# Substitutions in a minibinder against ZapA

The starting design was a 64-residue, three-helix minibinder directed at the cell division protein ZapA from Duncaniella.

Target sequence: MPESDIGANARSQRCGGDKGIPIRVSARNRQVHRPVKHLMSEKKHNISIHIADLPRIQLNVPLSQEPLVRRAEENINGLWKKWKEKDEFSDKSSAEILAMVTFRFAQLYYSNLEAAESLDRVLNDLEQEFDYLLLEDVAP

Starting binder sequence: SNEEAIMLLIALIGMLSVLAQDADPELQKKYDEFMEKVQNGELTIDEGIEEAMKLMMEMIEDQS

Computed backbone of the complex, before any changes:
């Protein structure tokens, strides 16, 4: 079977990223503001986030990840504030509400992780099946 | 996904920081050690989630 030209180019994009994103937090530099003319590749920088009513947390993240971190900050605080303002939660402390938010995101994370891994497995199996069929060049 | 993992880890960090204020000294020390690893980039996101979840469960059990 010398030919293996098929499918090589379909859209068989393999995904392999299983590494977590390293979070590097630098406790320095609350004010060295570096003007960024335009972004170079995967540079990391320090950002500051607020969670609920807590003190700021410094994180060192890749520039490409900053929008995701800011969206996470926004989603966490939005849900926390929304629930904090509900009458049925008026007797709950800020910390209890943050725990409820945290649990909700844990449920989403684990549910979606399980679903994505199952789907990715099925798609990989199908791609291998199609590649095998396309390489079959001899009819019996 | 990566986005969901980041959301969870950041929420866990916030929750741990709250729980540590009322935790006994041994749990506060574990929190400080966890945060140092996170701030030094010593954990992947998935490793951070696992450590944070474990520590949070210890703190909740201690408060009940």

Every complex described here was modeled, and every binding outcome was predicted from those models rather than measured.

Binder helix 1 supplied most of the interface. Near its beginning, E3 formed a salt bridge with target R71, while I6 and M7 lay along the target helix bearing L68, V69, A72 and N75. Binder I10 met target I49, I51 and I76. Binder L8, A11, L12 and M15 followed a helical stretch of the target from Y109 back to L98, and V18 reached target L54 and A95. Binder E4, A5 and the helix 3 residue I49 also gathered around target Y109.

All substitutions were in the binder. Each mutant was made from the best design so far, called the baseline, and compared with it.

## 1. A11W

A11W was strongly disfavored by the calculation. The alanine, in helix 1, had rested against target T102, whereas the tryptophan mutant could not be placed on the target with confidence. An indole ring probably needed far more room than was available where the two helices met. The starting design remained the baseline.

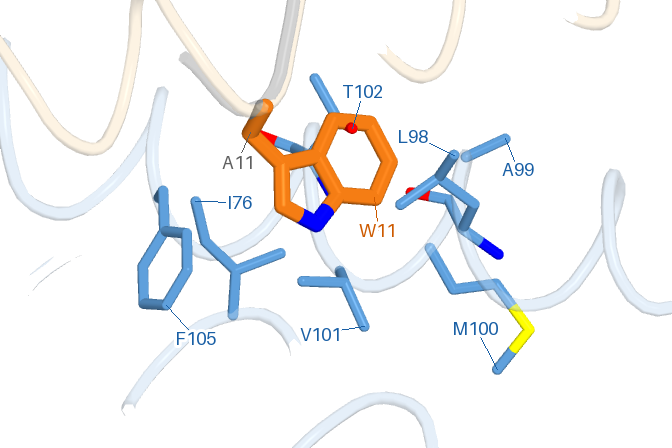
A11W laid onto the earlier design's pose near target I76, T102 and F105, with the old side chain in gray, the new one in orange and target residues in blue. Dashes in these pictures mark polar contacts in a single prediction; some don't hold up in repeat predictions, and the text doesn't count them.

## 2. V18A

The calculation favored V18A. Valine, farther along helix 1, had touched target L54 and A95, and alanine kept only L54. The binder also shifted, and its I10 exchanged a contact with target I51 for one with A72. The smaller side chain may have let the helix settle more comfortably, and alanine generally suits a helix better than valine does. This mutant became the baseline.

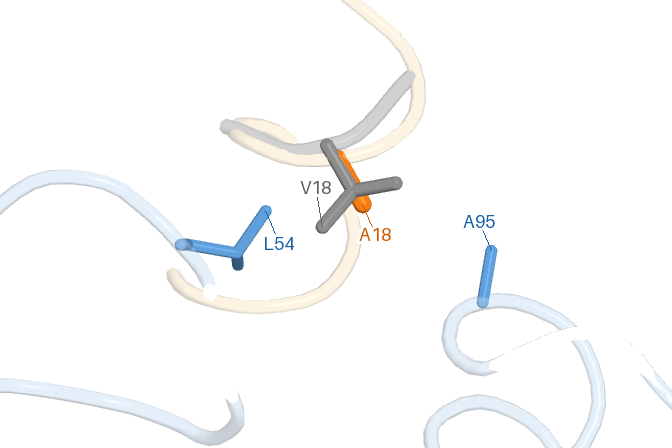
V18A beside target L54 and A95, with the old binder laid onto the new pose.

## 3. A18K+N40K

The pair A18K+N40K was disfavored and was not carried forward. Binder K18 touched target L54 and regained A95, much as valine had. In helix 2, position 40 kept its hydrogen bond to target K44, which ran through the backbone. Renewed bulk at 18 or a positive charge near target K44 could have been responsible, but the two effects were not separated.

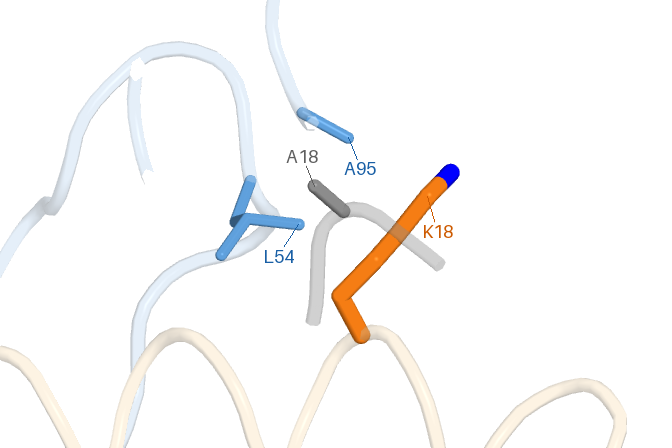
A18K with target L54 and A95.

## 4. A11V

With A11V, the mutant was heavily disfavored. In the baseline, the alanine methyl group sat against target I76 and T102; with valine, no reliable binding arrangement emerged. That so modest an enlargement had this effect suggested a tight space, poorly suited to a side chain branching close to the backbone. Alanine stayed.

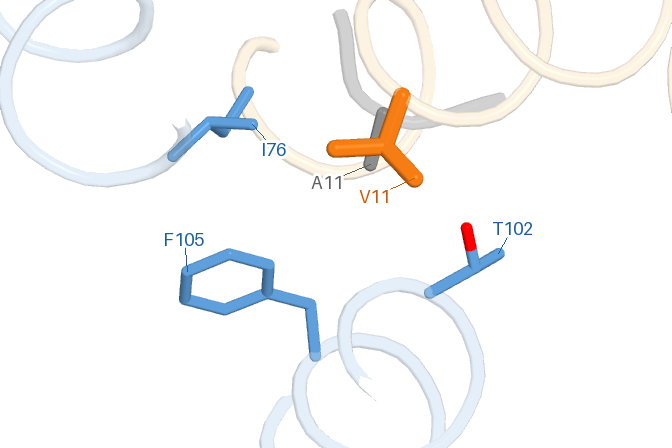
A11V among target I76, T102 and F105.

## 5. A11T+A18V

A11T+A18V was disfavored by the calculation, leaving the baseline unchanged. Binder T11 retained target I76 and T102 and added F105, while V18 still touched target L54. Binder I10 returned from target A72 to I51. Undoing the earlier gain at position 18 might alone have explained the result, so the effect of threonine was uncertain. Though similar to valine in shape, it still allowed a placement on the target, so size and branching were not the whole story at position 11.

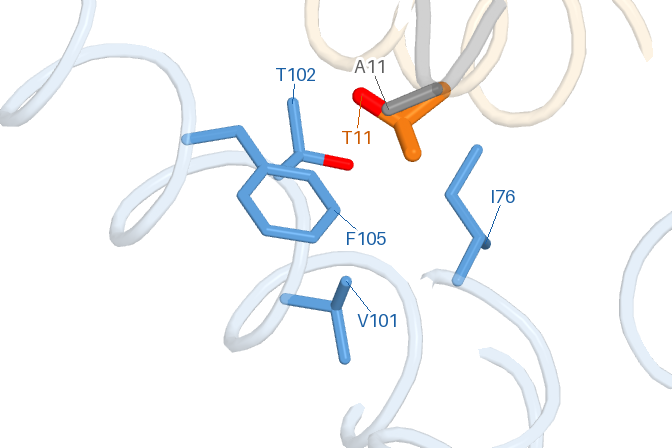
A11T with target I76, V101, T102 and F105.

## 6. S1R+Q39R

The calculation disfavored S1R+Q39R, and neither substitution was kept. The binder's first residue only grazed target N112 in either form. In helix 2, Q39 had hydrogen-bonded to the backbone of target Q58 and lain against L59 and N60. Arginine gave these up for a backbone hydrogen bond to target K44, and binder I10 lost target V69. Losing hold of the target strand seemed the likelier cause, although Q39R was not tested alone.

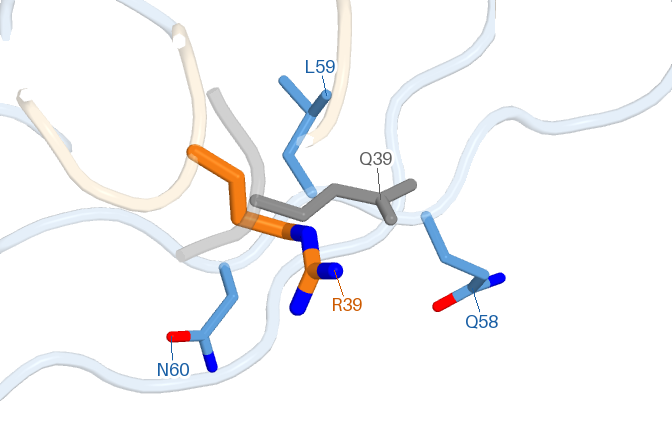
Q39R next to target Q58, L59 and N60.

## 7. I49K

I49K, in binder helix 3, was disfavored. Isoleucine had leaned against target Y109, and lysine preserved that contact while adding a hydrogen bond to the same tyrosine. The contacts alone therefore did not explain the result. Possibly a flexible, charged side chain covered the aromatic ring less well, or gave less support to the binder's own fold. The baseline kept isoleucine.

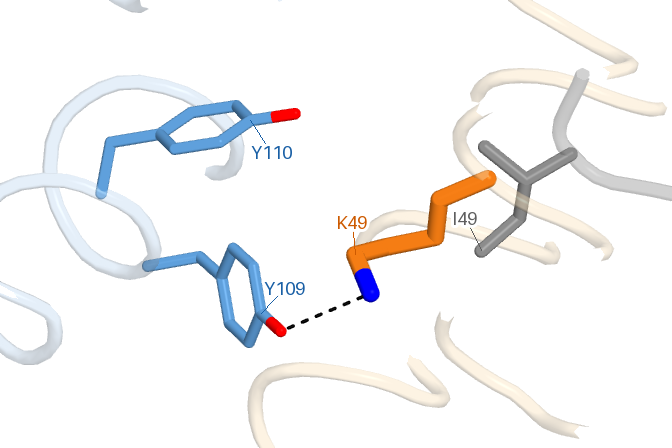
I49K near target Y109 and Y110.

## 8. E3D+D46W

Together, E3D+D46W were strongly disfavored by the calculation. Binder E3 had touched target L68 and paired with R71, while D46 in helix 3 had hydrogen-bonded to target Y109. The mutant gave no trustworthy complex from which to read new contacts. A shorter acid might have strained the salt bridge, or tryptophan might have crowded the tyrosine; this mutant could not distinguish the two. Both were dropped.

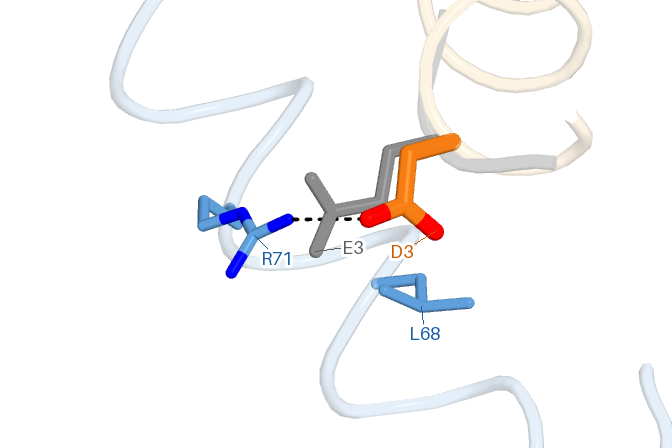
E3D with target L68 and R71.

## 9. L12F

L12F was neither favored nor disfavored. Leucine and phenylalanine both lay against target T102, and the ring found no additional partner. This helix 1 position appeared to have room for a larger hydrophobic group, in contrast to its neighbor at 11, but drew no benefit from it. Leucine was retained.

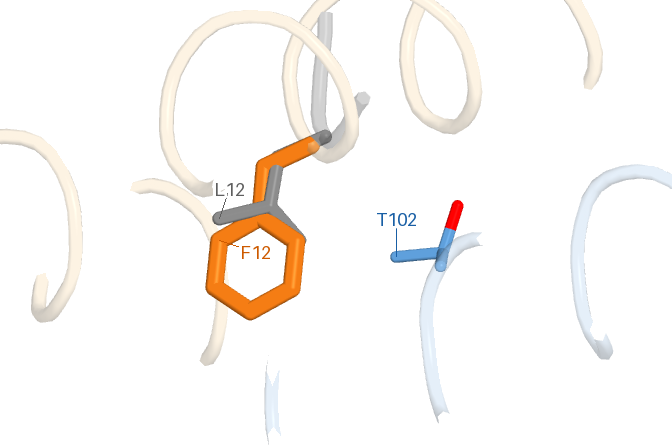
L12F beside target T102.

## 10. I6M+G14A

The calculation strongly favored I6M+G14A. In the baseline, binder I6 touched only target L68, whereas the longer, unbranched methionine spread across L68, V69 and A72. Binder G14 had merely skimmed target I51, L54, I57 and L98, and alanine made a definite contact with I51. Binder I10 also regained target I51 while losing V69.

Both substitutions plausibly filled out the hydrophobic face of helix 1, and replacing glycine may have steadied the helix as well. Their shares of the gain were unknown, and both entered the new baseline.

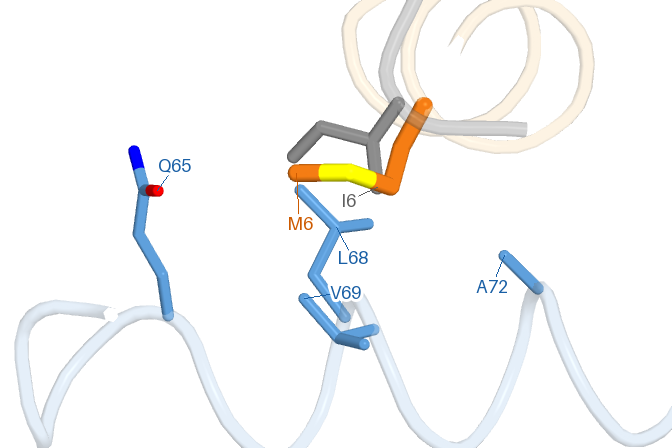
I6M with target Q65, L68, V69 and A72.

## 11. D22E

D22E made little difference to the calculation. Neither acid held a consistent contact with the target from this site late in helix 1. Lengthening the side chain while keeping its charge apparently changed nothing the interface depended on, and the baseline stood.

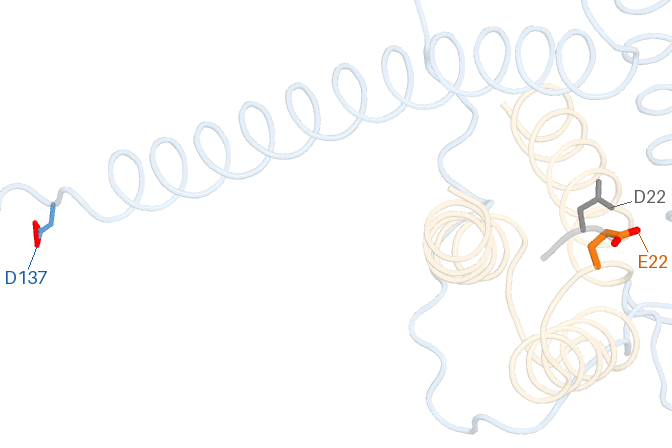
D22E shown with target D137.

## 12. L8I

L8I was sharply disfavored. Leucine had nestled against target F105, A106 and Y109, but its isomer left the binder without a dependable placement. Since the two residues are equal in size and similarly hydrophobic, shape was the probable cause. Moving the branch next to the backbone may have crowded helix 1 and spoiled the fit between the target's aromatic rings. Leucine stayed.

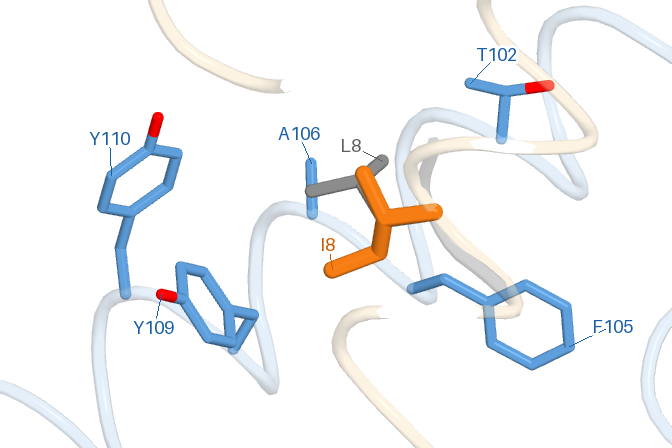
L8I among target F105, A106 and Y109.

## 13. Q39N

Shortening the helix 2 amide with Q39N was favored by the calculation. Glutamine had hydrogen-bonded to the backbone of target Q58 and N60. Asparagine let go of Q58 but kept a bond to the N60 backbone, still lay against L59 and N60, and gained a backbone hydrogen bond to target K44. The shorter amide may have matched the distance to these target strands better. N39 was carried into the baseline.

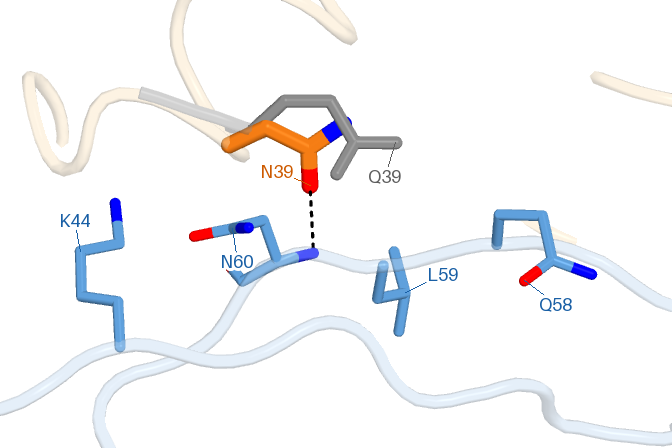
Q39N with target K44, Q58, L59 and N60.

## 14. N39S

N39S was disfavored. Serine only brushed target K44 and N60, losing asparagine's hydrogen bonds and its contact with target L59, and the binder shifted. Taken with the glutamine and arginine designs, this suggested that an amide of suitable reach mattered more than smallness. The baseline kept asparagine.

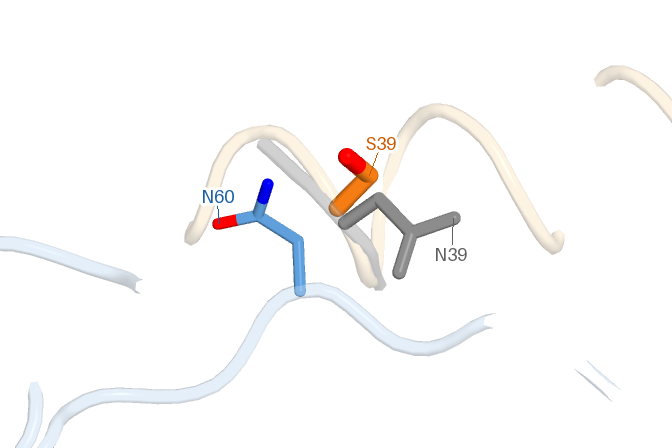
N39S near target N60, with the old binder laid onto the new pose.

## 15. A5I+L19M

The calculation disfavored A5I+L19M, so the baseline did not change. Binder position 5 touched target Y109 as either alanine or isoleucine. Toward the other end of helix 1, L19 had met target F130 and L133, whereas methionine found no lasting partner. Either added bulk beside the tyrosine or the lost hydrophobic contacts could have accounted for the result.

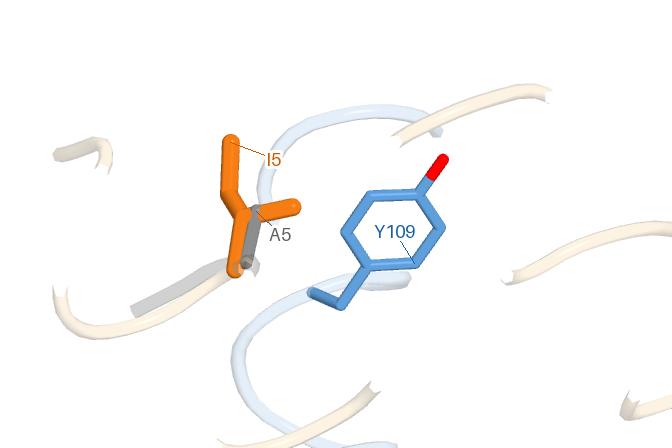
A5I beside target Y109, with the old binder laid onto the new pose.

## 16. L19K

L19K came out about level with the baseline and was not adopted. Lysine gave up leucine's contacts with target F130 and L133, while binder D46 gained a packing contact with target Y109. The leucine contacts thus seemed dispensable, unless the change at D46 compensated for them.

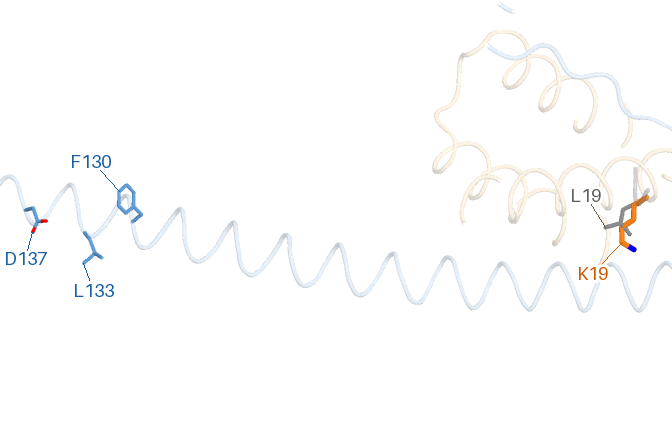
L19K with target F130, L133 and D137.

## 17. L19M

On its own, L19M was essentially neutral, and leucine remained. Like lysine, methionine failed to hold target F130 and L133, and binder D46 again settled against target Y109. By inference, the penalty in mutant 15 came from A5I, alone or in combination, perhaps because a branched side chain fitted poorly beside that tyrosine.

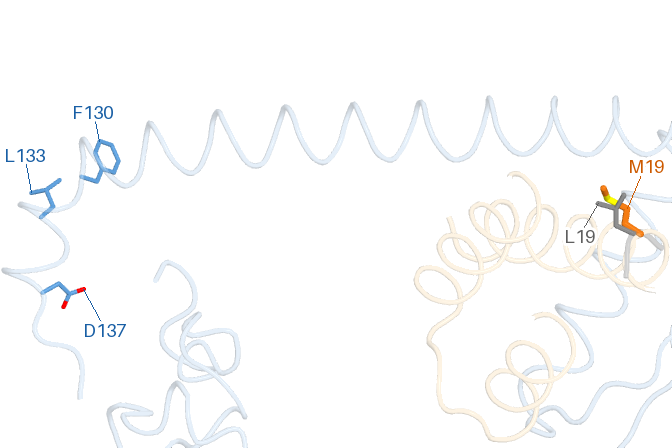
L19M with target F130, L133 and D137.

## 18. E3D

The calculation showed no clear preference between E3D and the baseline, which was retained. Aspartate preserved both the contact with target L68 and the salt bridge to R71. The binder shifted, bringing its N2 against target L68 and its D46 against target Y109. This tolerance pointed to D46W as the likelier problem in mutant 8, although the baseline had changed in between.

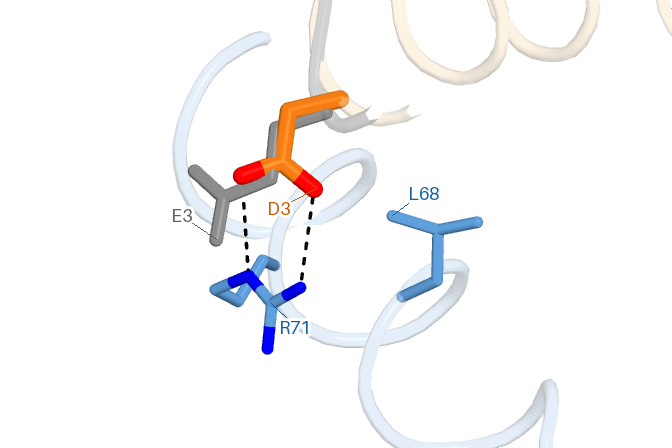
E3D beside target L68 and R71.

## The final design and what ZapA wants from a binder

The best design was mutant 13, carrying I6M+G14A+V18A+Q39N. It was strongly favored over the start by the calculation, and its interface was predicted with confidence.

Final binder sequence: SNEEAMMLLIALIAMLSALAQDADPELQKKYDEFMEKVNNGELTIDEGIEEAMKLMMEMIEDQS

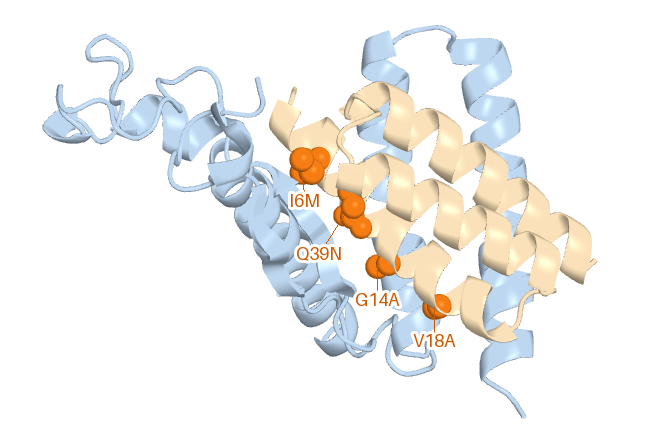
The whole final complex, with the target in pale blue, the binder in pale orange and the side chains that differ from the start as orange spheres.

The predictions favored a hydrophobic helix 1 that combined long side chains with small ones. Binder M6, M7, L8, I10 and M15 covered much of the target surface, with leucine preferred to isoleucine at 8, against target F105, A106 and Y109. Alanine was the best residue tried at 11, facing target I76 and T102, and at 18, facing target L54. Methionine at 6 and alanine at 14 were favored as a pair.

Around that face, the favored design had an acid at 3 for target R71, a short amide at 39 for the backbone of target N60, and binder D46 and I49 beside target Y109. There was latitude in the length of the acids at 3 and 22, in the size of the hydrophobic residue at 12, and even in charge at 19.

The predictions argued against valine or tryptophan at binder position 11, isoleucine at 8, serine at 39 and lysine at 49, and less directly against bulk at 5, 18 and 46. Added contacts did not reliably improve predicted binding; what appeared to count was a side chain shaped for the space available.